The target was a retrotransposon Copia-like N-terminal domain-containing protein from Mesangiospermae.

Target sequence: MAMSGAKFEVVKFNGEGNFGLWQTRVKDLLAQQGILKALQSTKPASMEDEDWEELQQRATGTIRLCLADDIMYHVMDLTSPREIWSKLESQFMS

Starting nanobody, numbered sequentially along the chain: QVQLQESGGGLVQAGGSLRLSCTTSGLYSEFSIFSWFRQAPGEEREFVGAISRRTGRTDYADSVKGRFTISRDNAKNTFYLQMNSLKTEDTAVYYCAAERRRRGDPGKWITYWGQGTQVTVSS

Backbone model:
Amino acid sequence: MAMSGAKFEVVKFNGEGNFGLWQTRVKDLLAQQGILKALQSTKPASMEDEDWEELQQRATGTIRLCLADDIMYHVMDLTSPREIWSKLESQFMS
Amino acid sequence: QVQLQESGGGLVQAGGSLRLSCTTSGLYSEFSIFSWFRQAPGEEREFVGAISRRTGRTDYADSVKGRFTISRDNAKNTFYLQMNSLKTEDTAVYYCAAERRRRGDPGKWITYWGQGTQVTVSS
Repeated sequence: MAMSGAKFEVVKFNGEGNFGLWQTRVKDLLAQQGILKALQSTKPASMEDEDWEELQQRATGTIRLCLADDIMYHVMDLTSPREIWSKLESQFMS
Repeated sequence: QVQLQESGGGLVQAGGSLRLSCTTSGLYSEFSIFSWFRQAPGEEREFVGAISRRTGRTDYADSVKGRFTISRDNAKNTFYLQMNSLKTEDTAVYYCAAERRRRGDPGKWITYWGQGTQVTVSS
């Protein structure tokens, strides 16, 4: 049985507070997971399509876990981490 | 002018079902996401679920998954919340909402809200 709270606590952005700080923390999380590359606009030429798709899905999942429900639904149609990231930037960066 | 209007609220016994409707009067084809929220007395408004107009993809709060279903009828400019297996905890004012992309800044959105409809679930 997993211990309560430790690995499943995520910083959830609710539309208030410091968006830039939230972004930094999510990037650090993606880096710790080894999937920060998922935020690139295009697949690296040396990467197989299947591996890129898996990376995309993992990063999308991580980003969604860092969003409160009333923010997450605005990006529910987006399956690319880059697209999700860019839409949030457009909404919350001044 | 854009208006959203909920209908279908009312009193129902626990275990029962209700179907809420939200009709829009303008901009329907410009909306990207339709959503439902609810607010119980003394609580903050909470997300219930959403549906994409373009793709039909849905998302639901954990508290309603498997019991509530959102759908849309583009021909009637209407979207719906089908609520099954209702619990007393589902008692709230239910609000529909729709969003579109802000002109001049396509990453930003504008949300339009309905007036709310009361759903009361009795034991």

All structures and changes in binding described here were computed, and none was confirmed by measurement.

The first design, Trp109Leu, was predicted to bind far more weakly than the starting nanobody. In CDR3, Trp109 had hydrogen-bonded to the target's His74 and lay against His74, Lys87, Gln91 and Phe92, while its backbone bonded to Gln91. With leucine, no reliable binding arrangement emerged. Leucine is smaller and lacks the indole NH, so it probably could not replace the broad ring.

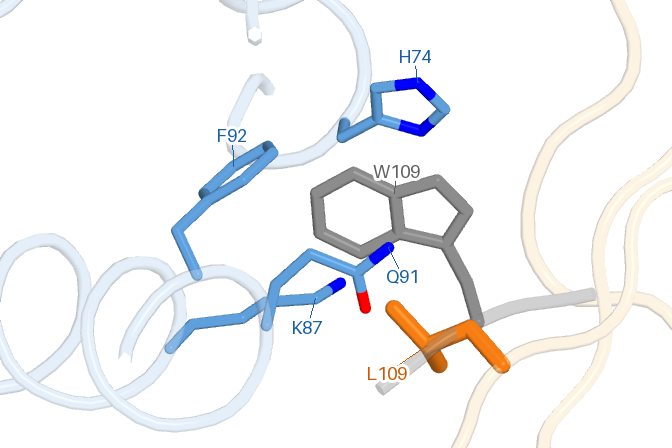
Trp109Leu laid onto the earlier pose, with the old side chain gray, the new one orange and target residues His74, Lys87, Gln91 and Phe92 blue. Here and below, any dashes link polar atoms that lie close in one sampled model; some don't hold up in repeat predictions, and the text doesn't count them.

With Ser52Asn + Asp105Tyr + Gly107Asp, computed binding went down sharply. Ser52 in CDR2 had hydrogen-bonded to the target's Asp77. In CDR3, Gly107 had only grazed target residues Lys87, Ser90 and Gln91, and Asp105 had no lasting contact. The variant could not be placed with confidence. Enlarging the serine or glycine may have caused crowding, but the effects were not separable.

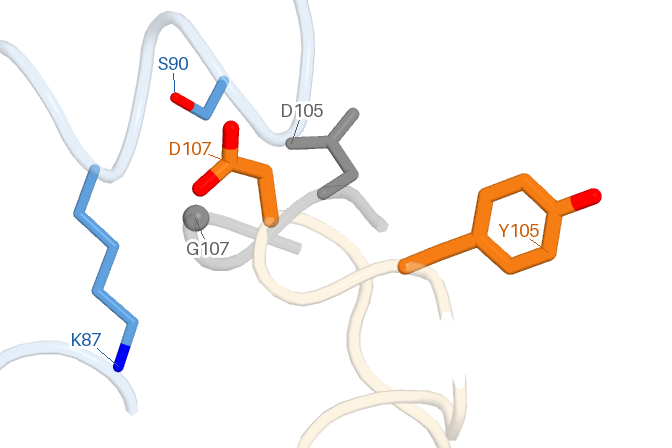
Gly107Asp and Asp105Tyr laid onto the earlier pose, near target Lys87 and Ser90.

Asp59His gave a better predicted binder and became the incumbent. Asp59 in CDR2 had rested against the target's Met72 and Met76. Histidine kept the Met72 contact and reached the target's Asp69, packing against it and forming a hydrogen bond, although both it and binder Ile33 lost contact with Met76. Replacing a carboxylate with a hydrogen-bond donor probably suited this acidic edge of the site.

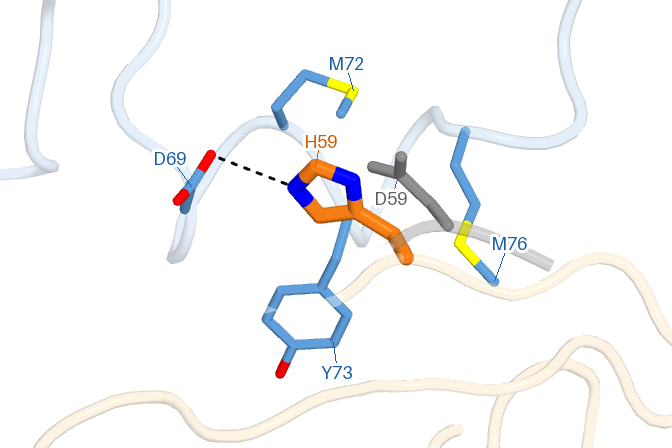
Asp59His with target Asp69, Met72, Tyr73 and Met76.

Predicted affinity was much lower for Ile33Thr + Ser52Asn + Gly107Ala, and its placement was uncertain. Ile33 in CDR1 had lain against the target's Tyr73 and His74, and threonine offered those rings less nonpolar surface. The design also altered the serine bonded to target Asp77 and added a methyl group near target Lys87 and Ser90. Any of these could have contributed.

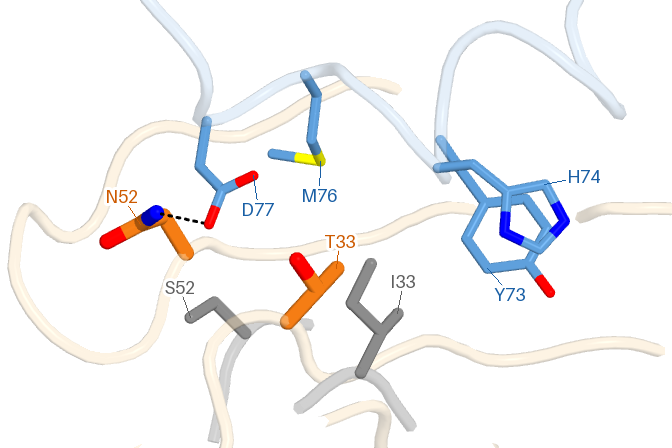
Ile33Thr and Ser52Asn with target Tyr73, His74, Met76 and Asp77.

Ser35Tyr + Ile51Thr was expected to reduce affinity greatly. Ser35 in CDR1 had sat directly against the target's Tyr73, whereas Ile51 in CDR2 only brushed target Met76. No dependable complex was obtained. A bulky ring at position 35 may have taken space that Tyr73 needed, although it was not tested alone.

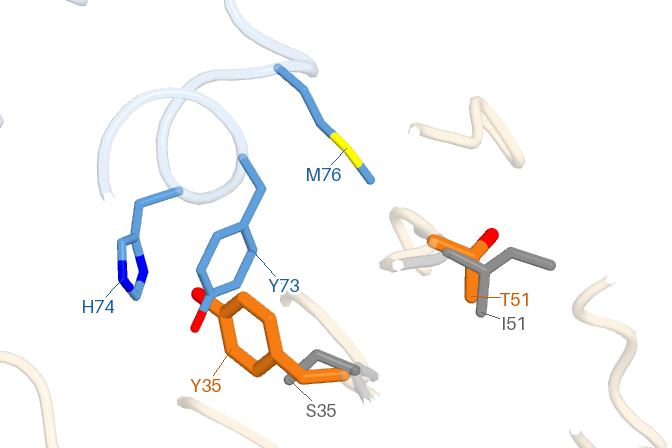
Ser35Tyr and Ile51Thr laid onto the earlier pose, near target Tyr73, His74 and Met76.

Asp105Asn left computed binding about the same and was not kept. Neither the acid nor the amide at this CDR3 position made a persistent contact with the target, consistent with the charge mattering little in this background.

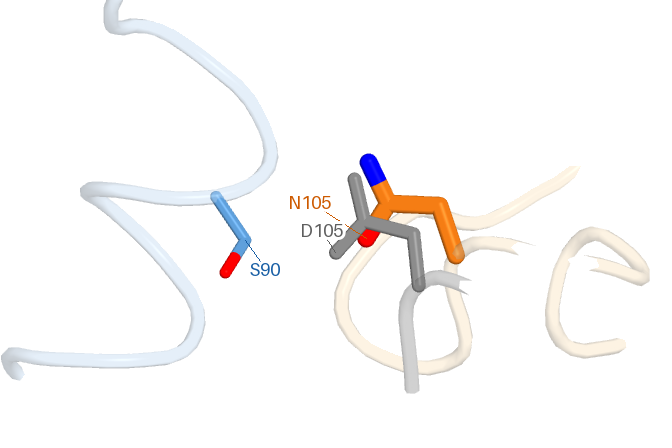
Asp105Asn near target Ser90.

Ser35Arg + Ser52Asp + Asp105Glu was a far poorer predicted binder, with no trustworthy pose. It put a long, charged side chain where Ser35 had met the target's Tyr73, and an acid where Ser52 had bonded to the target's Asp77. Crowding and charge repulsion were both plausible. The residue at 105 had been making no regular contact.

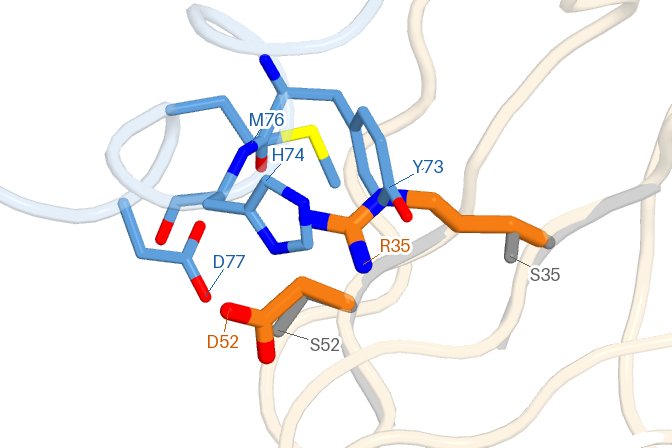
Ser35Arg and Ser52Asp laid onto the earlier pose, near target Tyr73, His74, Met76 and Asp77.

The Arg101Ser design was predicted to bind more tightly and replaced the incumbent, carrying His59 with it. Neither arginine nor serine at this CDR3 position held a contact with the target, so the contacts did not explain the gain. An effect on loop shape or charge was possible.

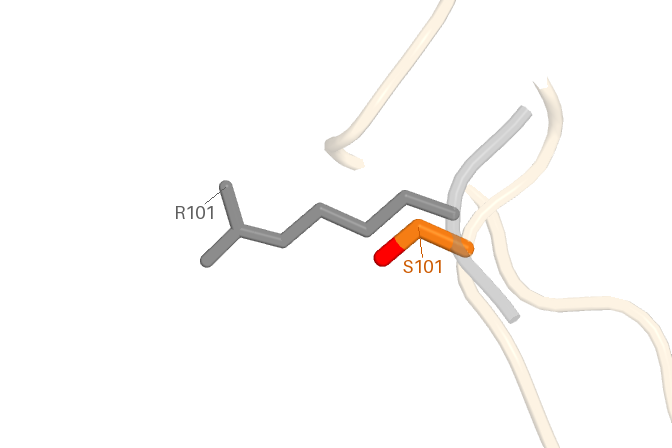
Arg101Ser, with no target residue close enough to be drawn.

Computed binding fell steeply with Ile33Leu + Glu99Gln. Ile33 had packed against the target's Tyr73 and His74, and Glu99 in CDR3 had both touched and hydrogen-bonded to His74. The variant had no well-defined position on the target. Both mutations were conservative, which suggested that side-chain shape, charge or both mattered closely around His74.

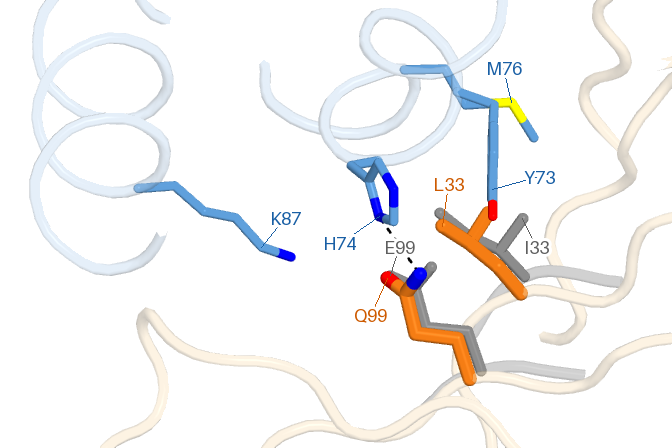
Ile33Leu and Glu99Gln with target Tyr73, His74, Met76 and Lys87.

For Arg102Ser, predicted affinity was essentially unchanged, and the incumbent stayed. This CDR3 position did not engage the target consistently with either side chain, so there was no evident interaction to gain or lose.

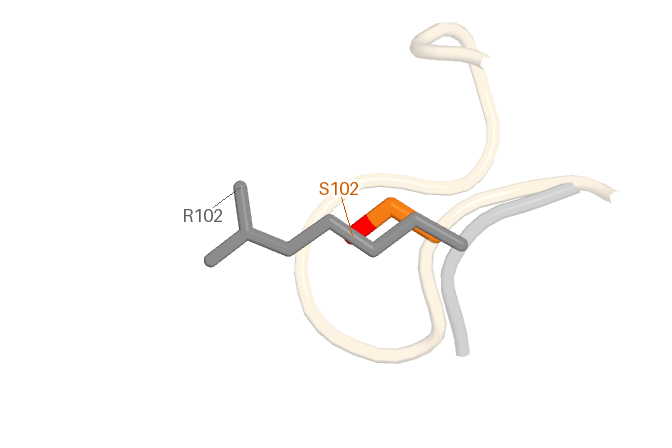
Arg102Ser, with no target residue within drawing range.

Ile33Tyr + Ala50Phe + Thr55His was predicted to bind much more weakly. Ile33 had met the target's Tyr73 and His74, Ala50 in CDR2 had nestled against target Tyr73 and Met76, and Thr55 had hydrogen-bonded to target Asp77. All were replaced by rings, and no convincing complex resulted. The added bulk may have overfilled a close-fitting surface.

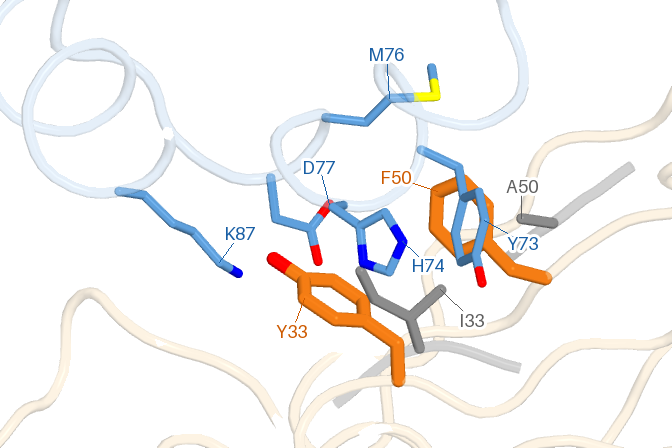
Ile33Tyr and Ala50Phe with target Tyr73, His74, Met76, Asp77 and Lys87.

Trp109Ser made a far poorer predicted binder. Where tryptophan had covered the target's His74, Lys87, Gln91 and Phe92, serine only skimmed Lys87 and Gln91, and the backbone bond to Gln91 disappeared. Binder Ile33 traded target His74 for Met76, and the backbone of Gly107 gained a bond to target Ser90, without making up the loss. Together with the leucine result, this pointed to a need for a large ring here.

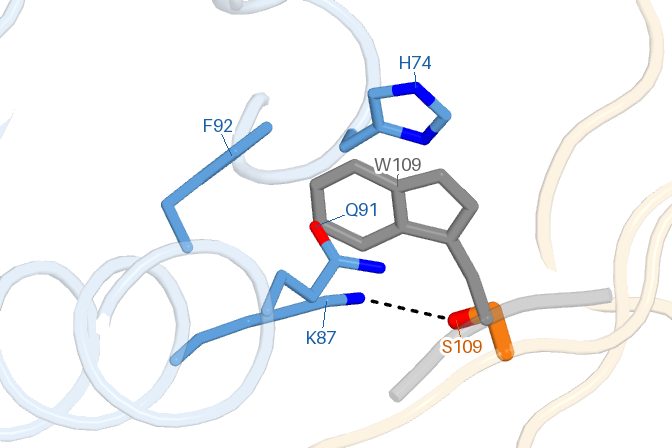
Trp109Ser with target His74, Lys87, Gln91 and Phe92.

Ile51His + Thr55Val + Asp105Asn was expected to enhance affinity and became the incumbent. Val55 packed against the target's Asp77 in place of threonine's hydrogen bond. Binder Ser52 also lost its bond to Asp77, settling against that residue and Met76, while Ile33 gained contact with Asp77. The backbone of Asn105 bonded to target Lys87, and binder Lys108 left target Ser90. His51, like the isoleucine, made only glancing contact with Met76.

The CDR2 hydrogen bonds to the Asp77 side chain were therefore replaceable in this setting. No single mutation could be credited, and Asp105Asn alone had earlier been neutral.

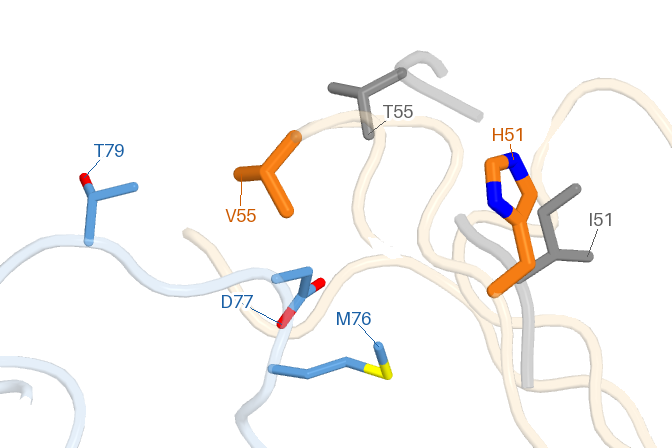
Thr55Val and Ile51His near target Met76, Asp77 and Thr79, with the old binder laid onto the new pose.

Computed binding went up with Arg102Ser + Pro106Arg, and both mutations were carried forward. In the incumbent, Arg102 had come to lie against the target's Leu78 and Lys87, with a backbone bond to Asp77. Serine preserved these interactions and added a hydrogen bond to the backbone of target His74. Pro106 had scarcely reached Lys87, whereas Arg106 bonded through its backbone to target Ser90, and the backbone of binder Gly107 bonded to Lys87.

Removing proline frees a backbone NH and relaxes a loop, which may have let CDR3 fit the target helix more closely. Arg102Ser had been neutral alone, but before this position engaged the target, so either mutation could have helped.

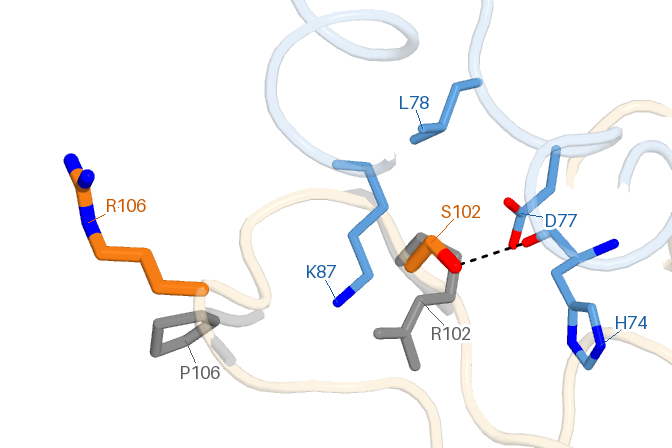
Arg102Ser and Pro106Arg with target His74, Asp77, Leu78 and Lys87.

Predicted affinity was far lower with Ser32Asn + Ile33Tyr + Ser52His. Ser32 in CDR1 had hydrogen-bonded to the target's Asp77, Ile33 had contacted Tyr73, His74 and Asp77, and Ser52 had contacted Met76 and Asp77. The nanobody now adopted a different pose. Asn32 bonded to the backbone of target Ser90, Tyr33 lay against Lys87, and His52 bonded to the backbone of Ser86 while touching Ser86, Lys87 and Ser90. The larger side chains probably did not fit the original site.

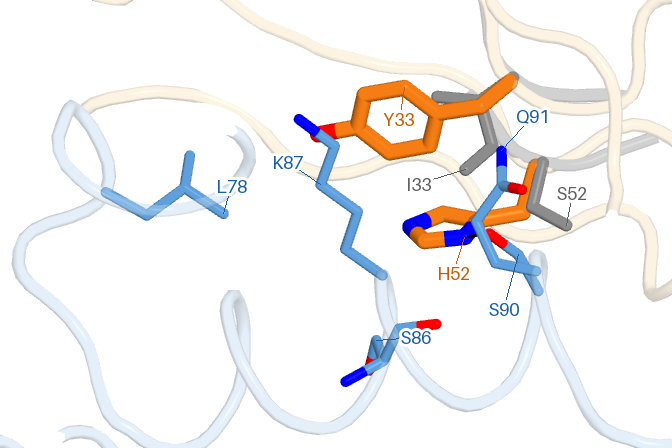
Ile33Tyr and Ser52His near target Leu78, Ser86, Lys87, Ser90 and Gln91, with the old binder laid onto the new pose.

Arg100Leu + Asn105Asp + Trp109Phe was a poorer predicted binder. Phenylalanine retained most of tryptophan's packing and the backbone bond to the target's Gln91, but lost the His74 hydrogen bond and the Leu88 contact. Asp105 lost the backbone bond to target Lys87, and position 100 had no sustained contact either way. Binder Glu99, Ser101 and Ser102 also lost bonds to target Tyr73, Asp77 and the His74 backbone, respectively, although Ile33 regained Met76. CDR3 appeared to have loosened as a whole.

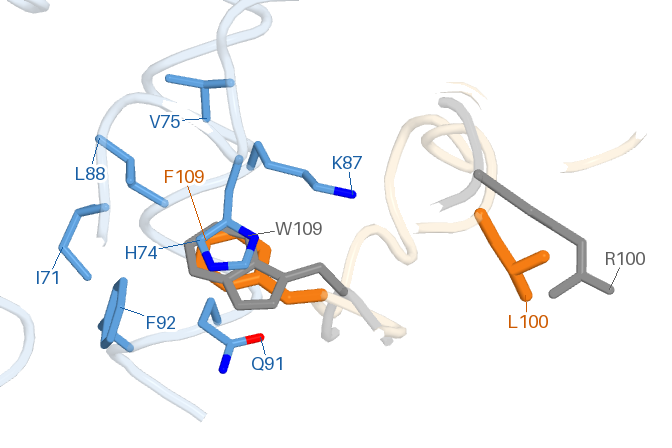
Trp109Phe and Arg100Leu with target residues including His74, Lys87, Leu88, Gln91 and Phe92.

Glu99Asp + Trp109Tyr was predicted to bind more weakly. The shorter Asp99 still hydrogen-bonded to the target's His74, but no longer packed against it or bonded to Tyr73. Tyr109 kept contact with target His74, Lys87 and Gln91, while losing Leu88, Phe92 and the His74 hydrogen bond. Binder Ser101 and Ser102 lost their bonds to target Asp77, and Ser102 its bond to the His74 backbone. New contacts from Ile33 to target Met76 and Lys108 to target Ser90 did not compensate. Both replacements probably lacked the reach of the originals.

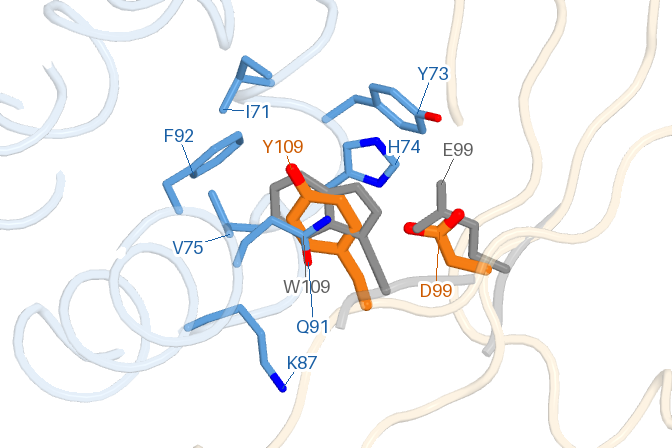
Trp109Tyr and Glu99Asp with target residues including Tyr73, His74, Lys87, Gln91 and Phe92.

The best design overall carried Ile51His + Thr55Val + Asp59His + Arg101Ser + Arg102Ser + Asp105Asn + Pro106Arg. It was a far better predicted binder than the starting nanobody, with a confidently modelled interface.

Final sequence: QVQLQESGGGLVQAGGSLRLSCTTSGLYSEFSIFSWFRQAPGEEREFVGAHSRRVGRTHYADSVKGRFTISRDNAKNTFYLQMNSLKTEDTAVYYCAAERSSRGNRGKWITYWGQGTQVTVSS

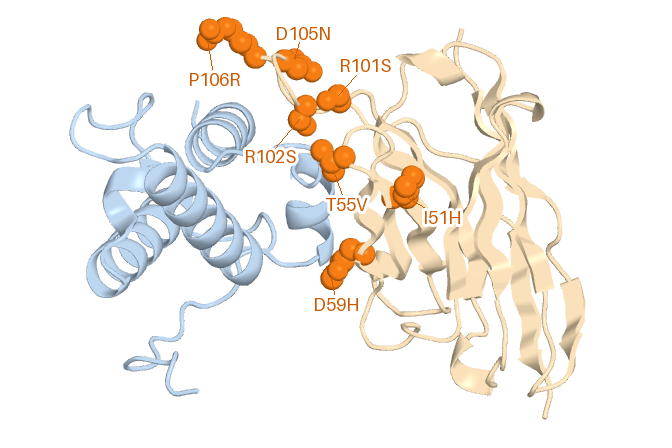
The final complex, with the target pale blue, the binder pale orange and side chains that differ from the start shown as orange spheres.

The predictions favored a binder built around the target's Tyr73 and His74. Tyr73 was cradled by binder Ile33, Ser35 and Ala50 and by framework residues Phe37 and Phe47. Glu99 hydrogen-bonded to both target rings, and Trp109 spanned the patch formed by target His74, Lys87, Leu88, Gln91 and Phe92. At the edge, histidine at binder position 59 suited target Asp69 better than an acid did.

Around target Asp77, the predictions favored compact side chains: binder Ser32, Ser101 and Ser102 for hydrogen bonds, and Ser52 and Val55 for packing. They also favored a CDR3 without proline at 106, whose backbone at positions 105 to 107 bonded to target Lys87 and Ser90, while Arg103 formed a salt bridge with target Glu83.

The clearest thing to avoid was a small or aliphatic replacement for Trp109. Every design that enlarged binder positions 35, 50 or 52, or replaced Ile33 or Glu99, also had lower predicted affinity, although those mutations were only tried in combination.